Edits to an antibody Fv modelled against a UrcA family protein

The site on this UrcA family protein, from Rhizobiales bacterium UBA3134, posed a problem of mixed charge. Acidic and basic side chains lay close together along its helices and an adjoining loop, so a charge suited to one residue risked repelling the next. All structures and binding outcomes were computed, and none was measured.

Target sequence: MLVMCLPSVALADREKADMCAVSLQADAKRIYEEVVPSVAASTNIKRIARRQAKLLARAGKIDSANAVASTLQARTCLRLARPGR

Starting Fv, numbered sequentially along each chain: VH: DVQLQESGPSLVKPSQTLSLTCSVTGDSVSRRAWSWIRKFPGNRLEYMGYVNYEGETYYNPSLKSRISITRDTSKNQYYLDLNSVTTEDTATYYCANGRLNYWGQGTLVTVSA VL: DIVLTQSPATLSVTPGNSVSLSCRASQSVRSYLHWYQQKSHESPRLLIKYANELESGIPSRFSGSGSGTDFTLSINSVETEDFGMYFCQQDKDDPSTFGGGTKLEIK

Structure prediction before any mutation:
Amino acid sequence: MLVMCLPSVALADREKADMCAVSLQADAKRIYEEVVPSVAASTNIKRIARRQAKLLARAGKIDSANAVASTLQARTCLRLARPGR
Amino acid sequence: DVQLQESGPSLVKPSQTLSLTCSVTGDSVSRRAWSWIRKFPGNRLEYMGYVNYEGETYYNPSLKSRISITRDTSKNQYYLDLNSVTTEDTATYYCANGRLNYWGQGTLVTVSA
Amino acid sequence: DIVLTQSPATLSVTPGNSVSLSCRASQSVRSYLHWYQQKSHESPRLLIKYANELESGIPSRFSGSGSGTDFTLSINSVETEDFGMYFCQQDKDDPSTFGGGTKLEIK
């Protein structure tokens, strides 16, 4: 299948983002994993990440006391999935 | 350290409501999500639901019409009510925090005529 | 609901030997799989969170691996205090669900 010269740049960006996320602490990594599938369709990664962190905290799946910090850490890696944003 | 302690009756008759209290020390009920879990004879565990820091609840659909989880933040307690019990509700009931890394000691509730 | 299938149901081991316990999910839970120990007359105790992260205070002889649908809890050099029940639990989807457990007993 002939594909894949241009998509290889987009794939590399996602691979870089995933490698960044390996180093995240557990709550931030969970936020990253919930948000990263939606990065290509969104113009506002900050808002999506904040929303997902709130949903996880309300369900008790991440620590509500650290949700803001965890969101900021996840965003550091999420930006790599969409360079320039 | 966070500690949780279940209290309530150990015997409930069929068709009645099972009511349990979880008393929390070392953390505030108003600041976290708090869960109920039960373990049936035969070692099957079932997640029942939670109440969170905004007072919102989630209930396992298997229990949705019968379960209520509430809290009293002034007493630092939260509660389980399970309506219309049958002998199949016989289990050890645990309270736990939202991450399930702190558990109460568990209380056995037997449903018997 | 996501079904977690643990195997074997019972595992007999001589202290000092190493063991592995399996948990298989009916669909991907990614890394949101956690392991608990429950000894007789005790509450469950969290051992491993997020498939492979050791909980604070848990001995380093415990480790976890896997992602997606296949997960393993390993105990290197089993000690006498390790005997009891082991459960896996997923919180990827609601409701959270538990495996049926593996009983670790002395051979």

Initially, heavy CDR-H2 gathered around target Arg58, heavy Arg32 and Arg99 paired with target Asp63 and Asp27, and the light chain covered target Ala26, Arg30, Glu33 and Lys61. Each variant was compared with the parent sequence, the best design up to that point.

1. Heavy R31S with heavy N52G was predicted to be severely damaging. Heavy Arg31 (CDR-H1) had hydrogen-bonded through its backbone to target Ser64, and heavy Asn52 (CDR-H2) to the backbone of target Arg58. The variant could not be placed reliably. Glycine has no side chain to make the latter bond, but neither edit was tested alone.

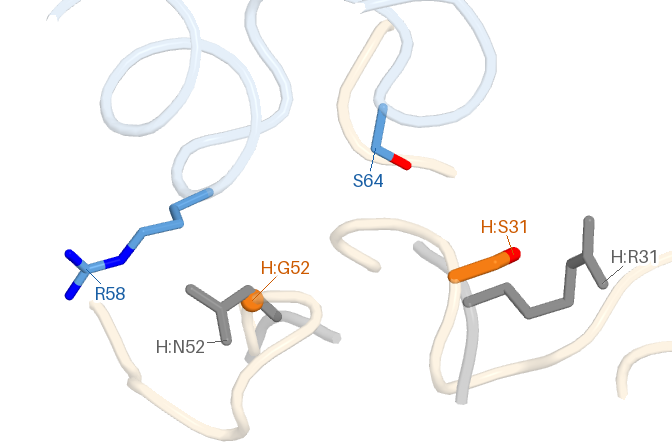
Heavy R31S and N52G near target Arg58 and Ser64, with old side chains gray, new ones orange and target residues blue. In every panel, a dashed line is a polar contact in that particular model; the text counts only contacts that most of the models share.

2. With heavy N52I, heavy R99Y and light S31A, the modelled interaction became much weaker. No dependable complex emerged. Isoleucine lacks the amide of heavy Asn52, and tyrosine lacks the charge that paired heavy Arg99 (CDR-H3) with target Asp27, so either loss could have mattered. Light Ser31 had only grazed target Glu33.

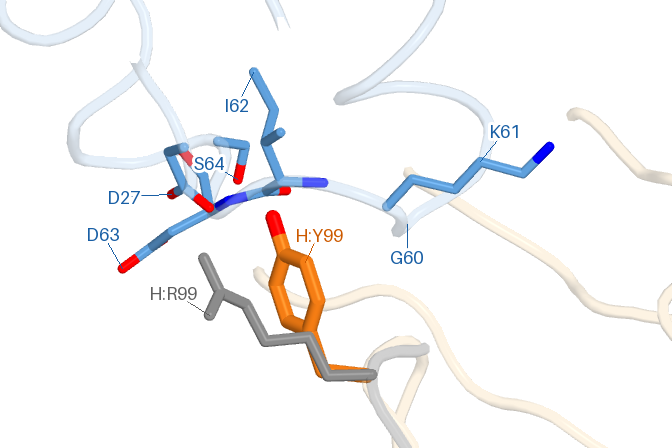
Heavy R99Y, overlaid on the earlier pose, with target Asp27 and Gly60 to Ser64.

3. Heavy Y53T with light D91E was predicted to be highly deleterious. Heavy Tyr53 had rested against target Ala57, Arg58 and Ser64. Light Asp91 (CDR-L3) had formed a salt bridge with target Arg30 and backbone hydrogen bonds to that residue and target Lys61. The variant's placement was uncertain, perhaps owing to the lost ring or the longer acid.

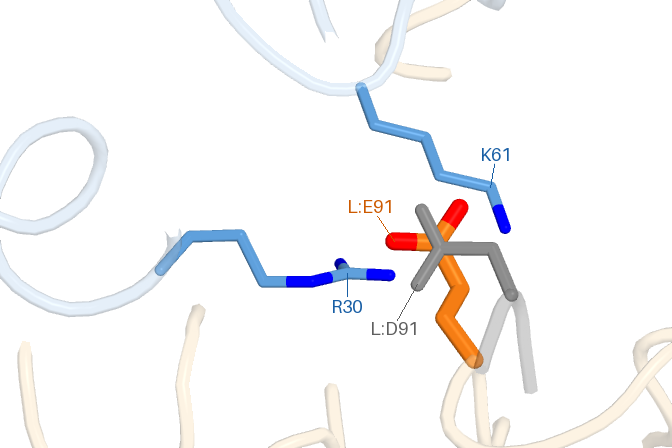
Light D91E beside target Arg30 and Lys61.

4. Heavy R99K was predicted to be advantageous. Lysine kept the salt bridge to target Asp27, lay against target Lys61 and Ile62, and gained a backbone-to-backbone hydrogen bond with target Gly60. Its slimmer tip may have let CDR-H3 settle against the loop. Light Glu53 also paired with target Lys29, while light Tyr32 lost its hydrogen bond to target Glu33. The edit was carried forward.

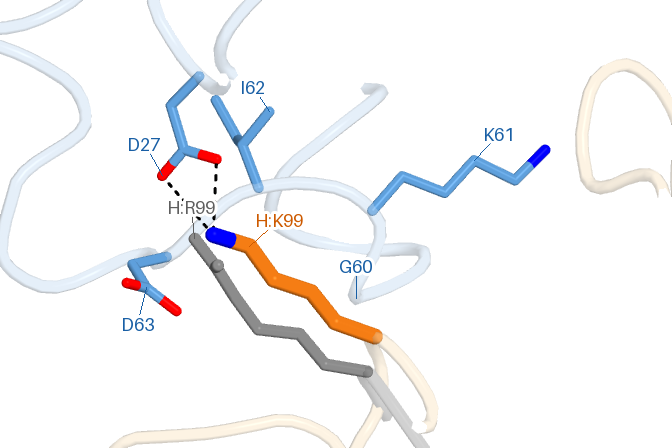
Heavy R99K with target Asp27 and Gly60 to Asp63.

5. Light D93E was predicted to be neutral. Neither acid made lasting contact with the target from this CDR-L3 position, which probably explained why length mattered little. The parent sequence was retained.

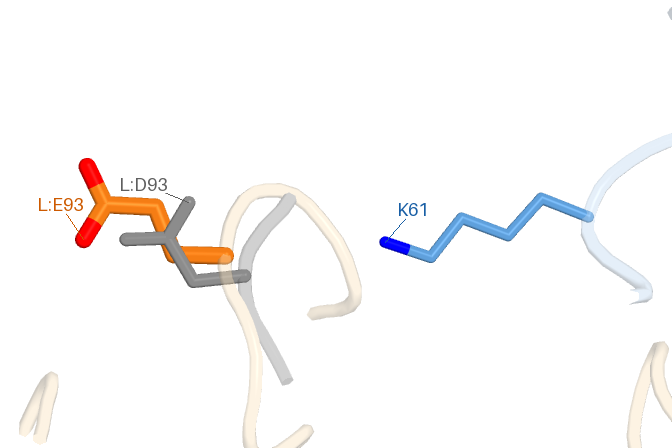
Light D93E and target Lys61.

6. Combining heavy A33G and light Y50W greatly weakened the modelled interaction. Heavy Ala33 had brushed target Ala59 and Gly60, and light Tyr50 (CDR-L2) had lain against target Ala26 and Arg30. No trustworthy arrangement was found. Tryptophan may have crowded the helix, or glycine may have loosened CDR-H1.

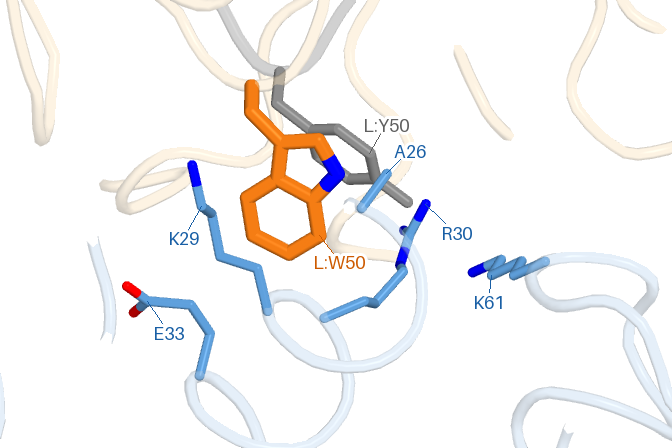
Light Y50W with target Ala26, Lys29, Arg30, Glu33 and Lys61.

7. Heavy V29I, heavy Y53H and light Y32F together were predicted to be beneficial. Heavy position 29 stayed out of steady contact, and heavy His53 touched the same target residues as the tyrosine. Light Phe32 (CDR-L1) kept its ring against target Arg30, Glu33 and Glu34 but gave up the hydrogen bond that tyrosine had by then made to the last. These contacts did not explain the gain. All three edits entered the parent sequence.

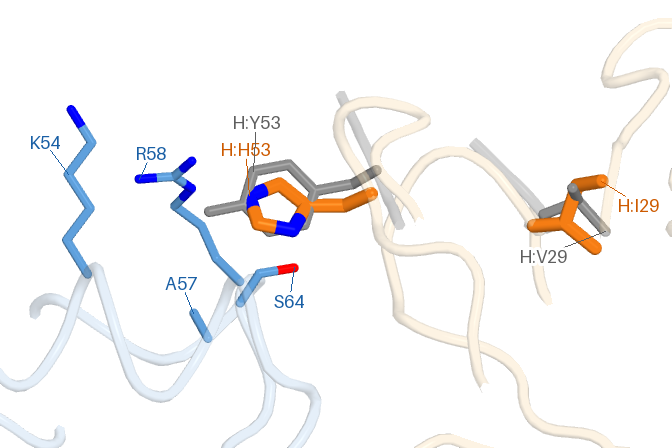
Heavy Y53H and V29I with target Lys54, Ala57, Arg58 and Ser64.

8. Light N52E was predicted to be tolerated, with no real change. The CDR-L2 asparagine had only skimmed target Lys29, and glutamate made no steady contact despite its complementary charge. The edit was not kept.

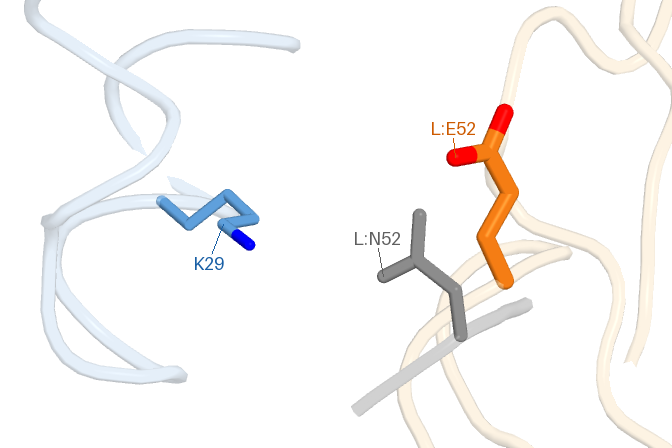
Light N52E near target Lys29.

9. Heavy N52Q was predicted to be strongly damaging. Glutamine still touched target Arg58 but lost the hydrogen bond to its backbone. The bond from heavy Lys99 to target Gly60 also disappeared, and light Arg30 approached the like-charged target Arg14. One extra methylene apparently put the amide out of register, suggesting that length mattered as well as polarity.

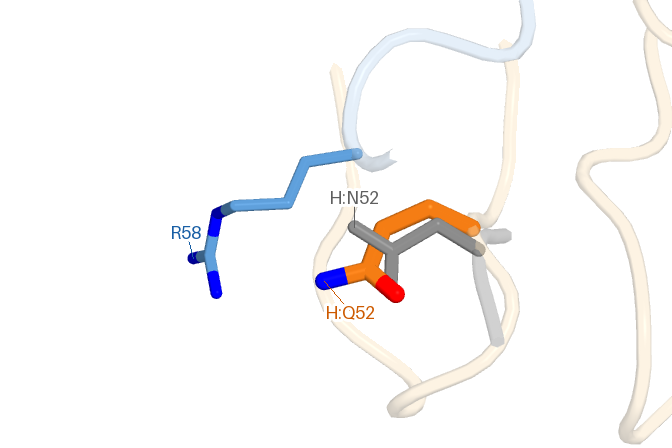
Heavy N52Q beside target Arg58.

10. The modelled interaction was far weaker with heavy G98D and light F32S. The CDR-H3 aspartate pressed against target Gly60, which glycine had scarcely reached, and heavy Lys99 lost its contacts with target Gly60 and Lys61. Light Ser32 retained only glancing contact with the helix that the ring had covered. Light Arg30 paired with target Glu33 but also neared target Arg30, a like charge.

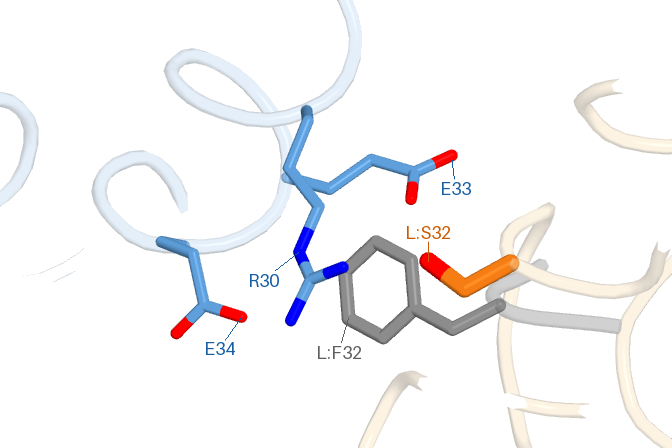
Light F32S with target Arg30, Glu33 and Glu34.

11. Heavy G98D alone was predicted to be deleterious, though less so. Aspartate again met target Gly60 and sat close to the negative target Asp63. Heavy Lys99 lost the same contacts, and light Asp91 lost its bond to target Lys61, despite some new contacts elsewhere. Added bulk and repulsion probably disturbed the fit against the loop. The milder outcome implied that F32S had added to the preceding loss.

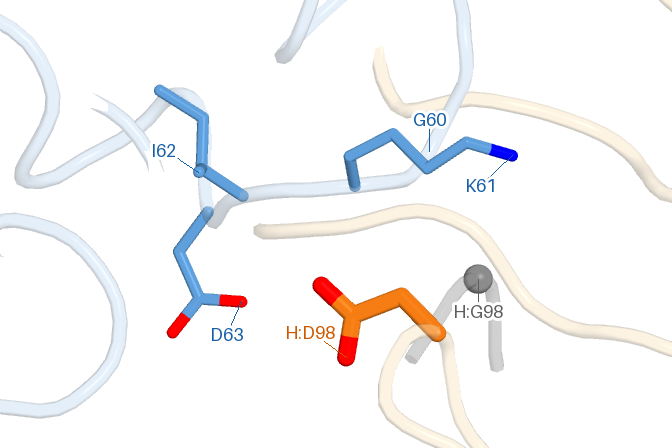
Heavy G98D with target Gly60 to Asp63.

12. Light S31K with light Y50F strengthened the modelled interaction. Light Lys31, like serine, scarcely reached target Glu33. Light Phe50 kept its contacts with target Ala26 and Arg30 and added target Lys29, while light Arg30 gained a salt bridge to target Glu34. The less polar ring may have suited the hydrocarbon parts of these side chains, or the added charge the nearby acids. Both edits were carried forward.

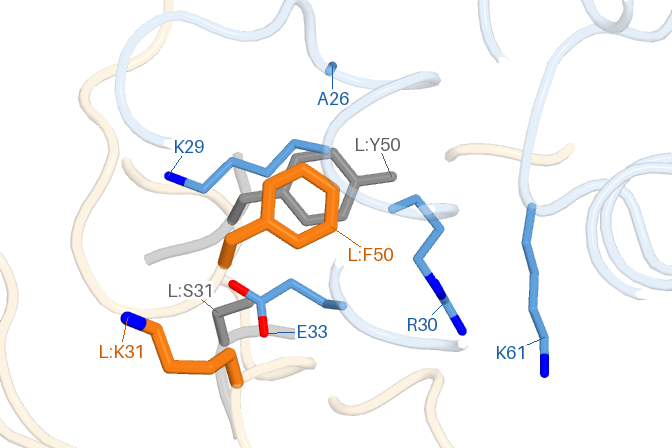
Light Y50F and S31K with target Ala26, Lys29, Arg30, Glu33 and Lys61.

13. Light R30Y, F32L and D94Q were jointly predicted to be damaging. Light Tyr30 lay against target Pro37, abandoning arginine's bonds to target Glu33 and Glu34. Light Leu32 reached only target Arg30. Light Gln94 lost the salt bridge to target Lys61, which light Asp91 took up. Heavy Arg31 and His53 also lost contacts, so the disturbance extended across both chains, though no single edit could be blamed.

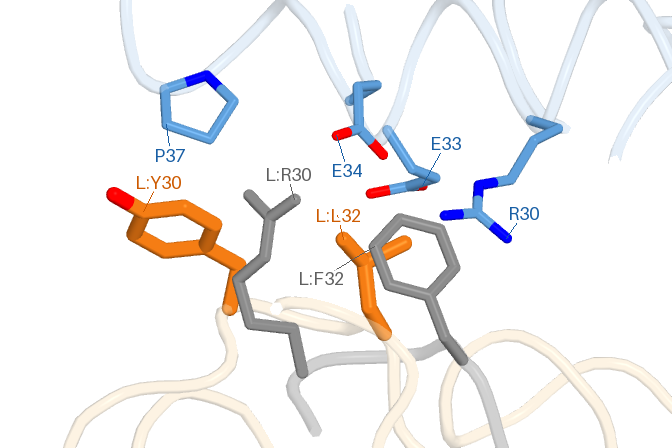
Light F32L and R30Y with target Arg30, Glu33, Glu34 and Pro37.

14. Restoring two starting residues through heavy K99R and light F50Y weakened the modelled interaction. Heavy Lys99 had by then bridged both target Asp27 and Asp63, whereas arginine bridged only the former. Arginine kept the bond to target Gly60, so that bond was not unique to lysine. Light Tyr50 lost contact with target Lys29, and light Arg30 its salt bridge to target Glu34. The result agreed with variants 4 and 12.

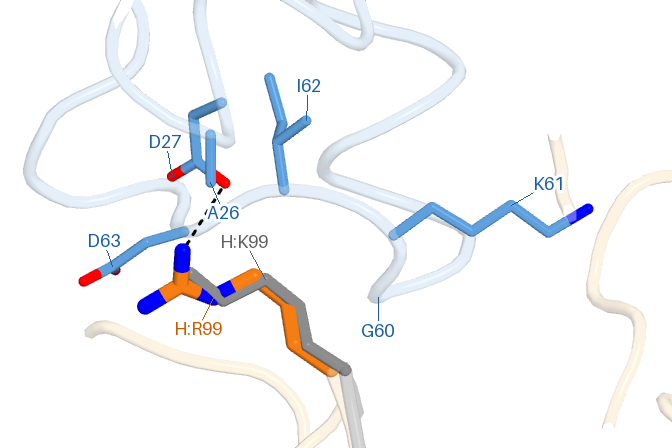
Heavy K99R with target Ala26, Asp27 and Gly60 to Asp63.

15. Light S96L was predicted to be neutral. Leucine just reached target Lys61 from CDR-L3, where serine had made no lasting contact. Heavy Arg31 gained contact with target Ala65 and light Arg30 lost its pairing with target Glu34, changes that may have offset each other. The parent sequence stood.

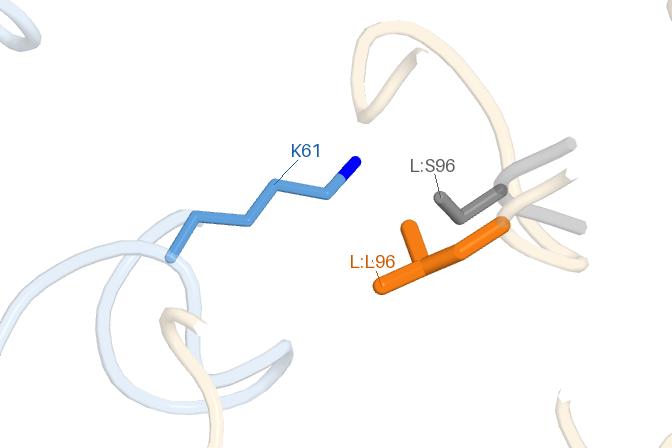
Light S96L near target Lys61.

16. Light F32Y with light F50K was predicted to be severely deleterious. Both rings had lain along the target helix, and the variant could not be positioned with confidence. Earlier designs had accommodated light Tyr32, so suspicion fell on light Lys50, which replaced a ring with positive charge beside target Lys29 and Arg30. It was not tested alone.

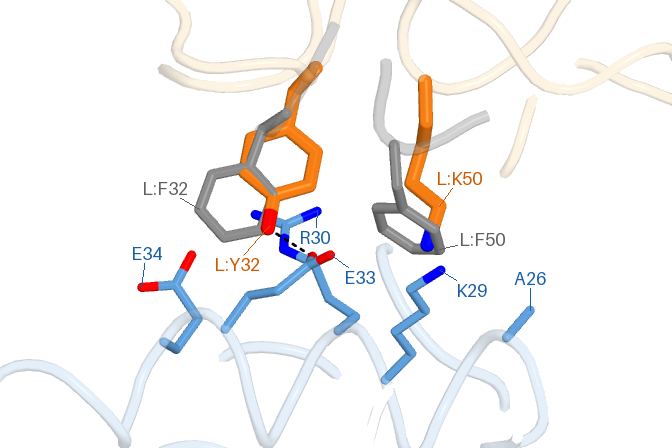
Light F32Y and F50K with target Ala26, Lys29, Arg30, Glu33 and Glu34.

The best design overall was variant 12, carrying heavy V29I, Y53H and R99K and light S31K, Y32F and Y50F. Its interface was confidently modelled, and its predicted binding was far better than that of the starting Fv.

Final sequence: VH: DVQLQESGPSLVKPSQTLSLTCSVTGDSISRRAWSWIRKFPGNRLEYMGYVNHEGETYYNPSLKSRISITRDTSKNQYYLDLNSVTTEDTATYYCANGKLNYWGQGTLVTVSA VL: DIVLTQSPATLSVTPGNSVSLSCRASQSVRKFLHWYQQKSHESPRLLIKFANELESGIPSRFSGSGSGTDFTLSINSVETEDFGMYFCQQDKDDPSTFGGGTKLEIK

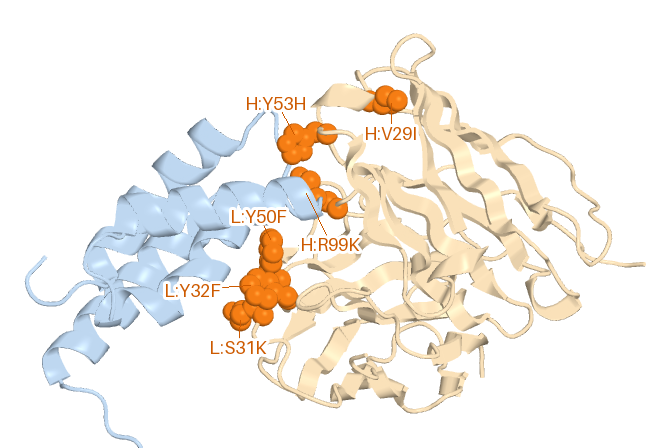
The final complex, with the target pale blue, the binder pale orange and side chains differing from the start as orange spheres.

At the target loop and the helix preceding it, the predictions favored lysine at heavy 99, between target Asp27 and Asp63, with glycine beside it at heavy 98. They also favored asparagine at heavy 52 for the backbone of target Arg58. The best design kept heavy Glu54 and Glu56 paired with that arginine and heavy Arg32 with target Asp63, though these were never varied.

Along the other helix, the predictions favored rings at light 32 and 50, both phenylalanine in the best design, and a ring likewise at heavy 53, mostly on evidence from combined edits. Complementary charges surrounded them: light Arg30 met target Glu34, and light Glu53, Asp91 and Asp94 met target Lys29, Arg30 and Lys61, respectively. The clearest things to avoid were a longer amide at heavy 52 and aspartate at heavy 98, followed less certainly by serine at light 32 and tryptophan or lysine at light 50.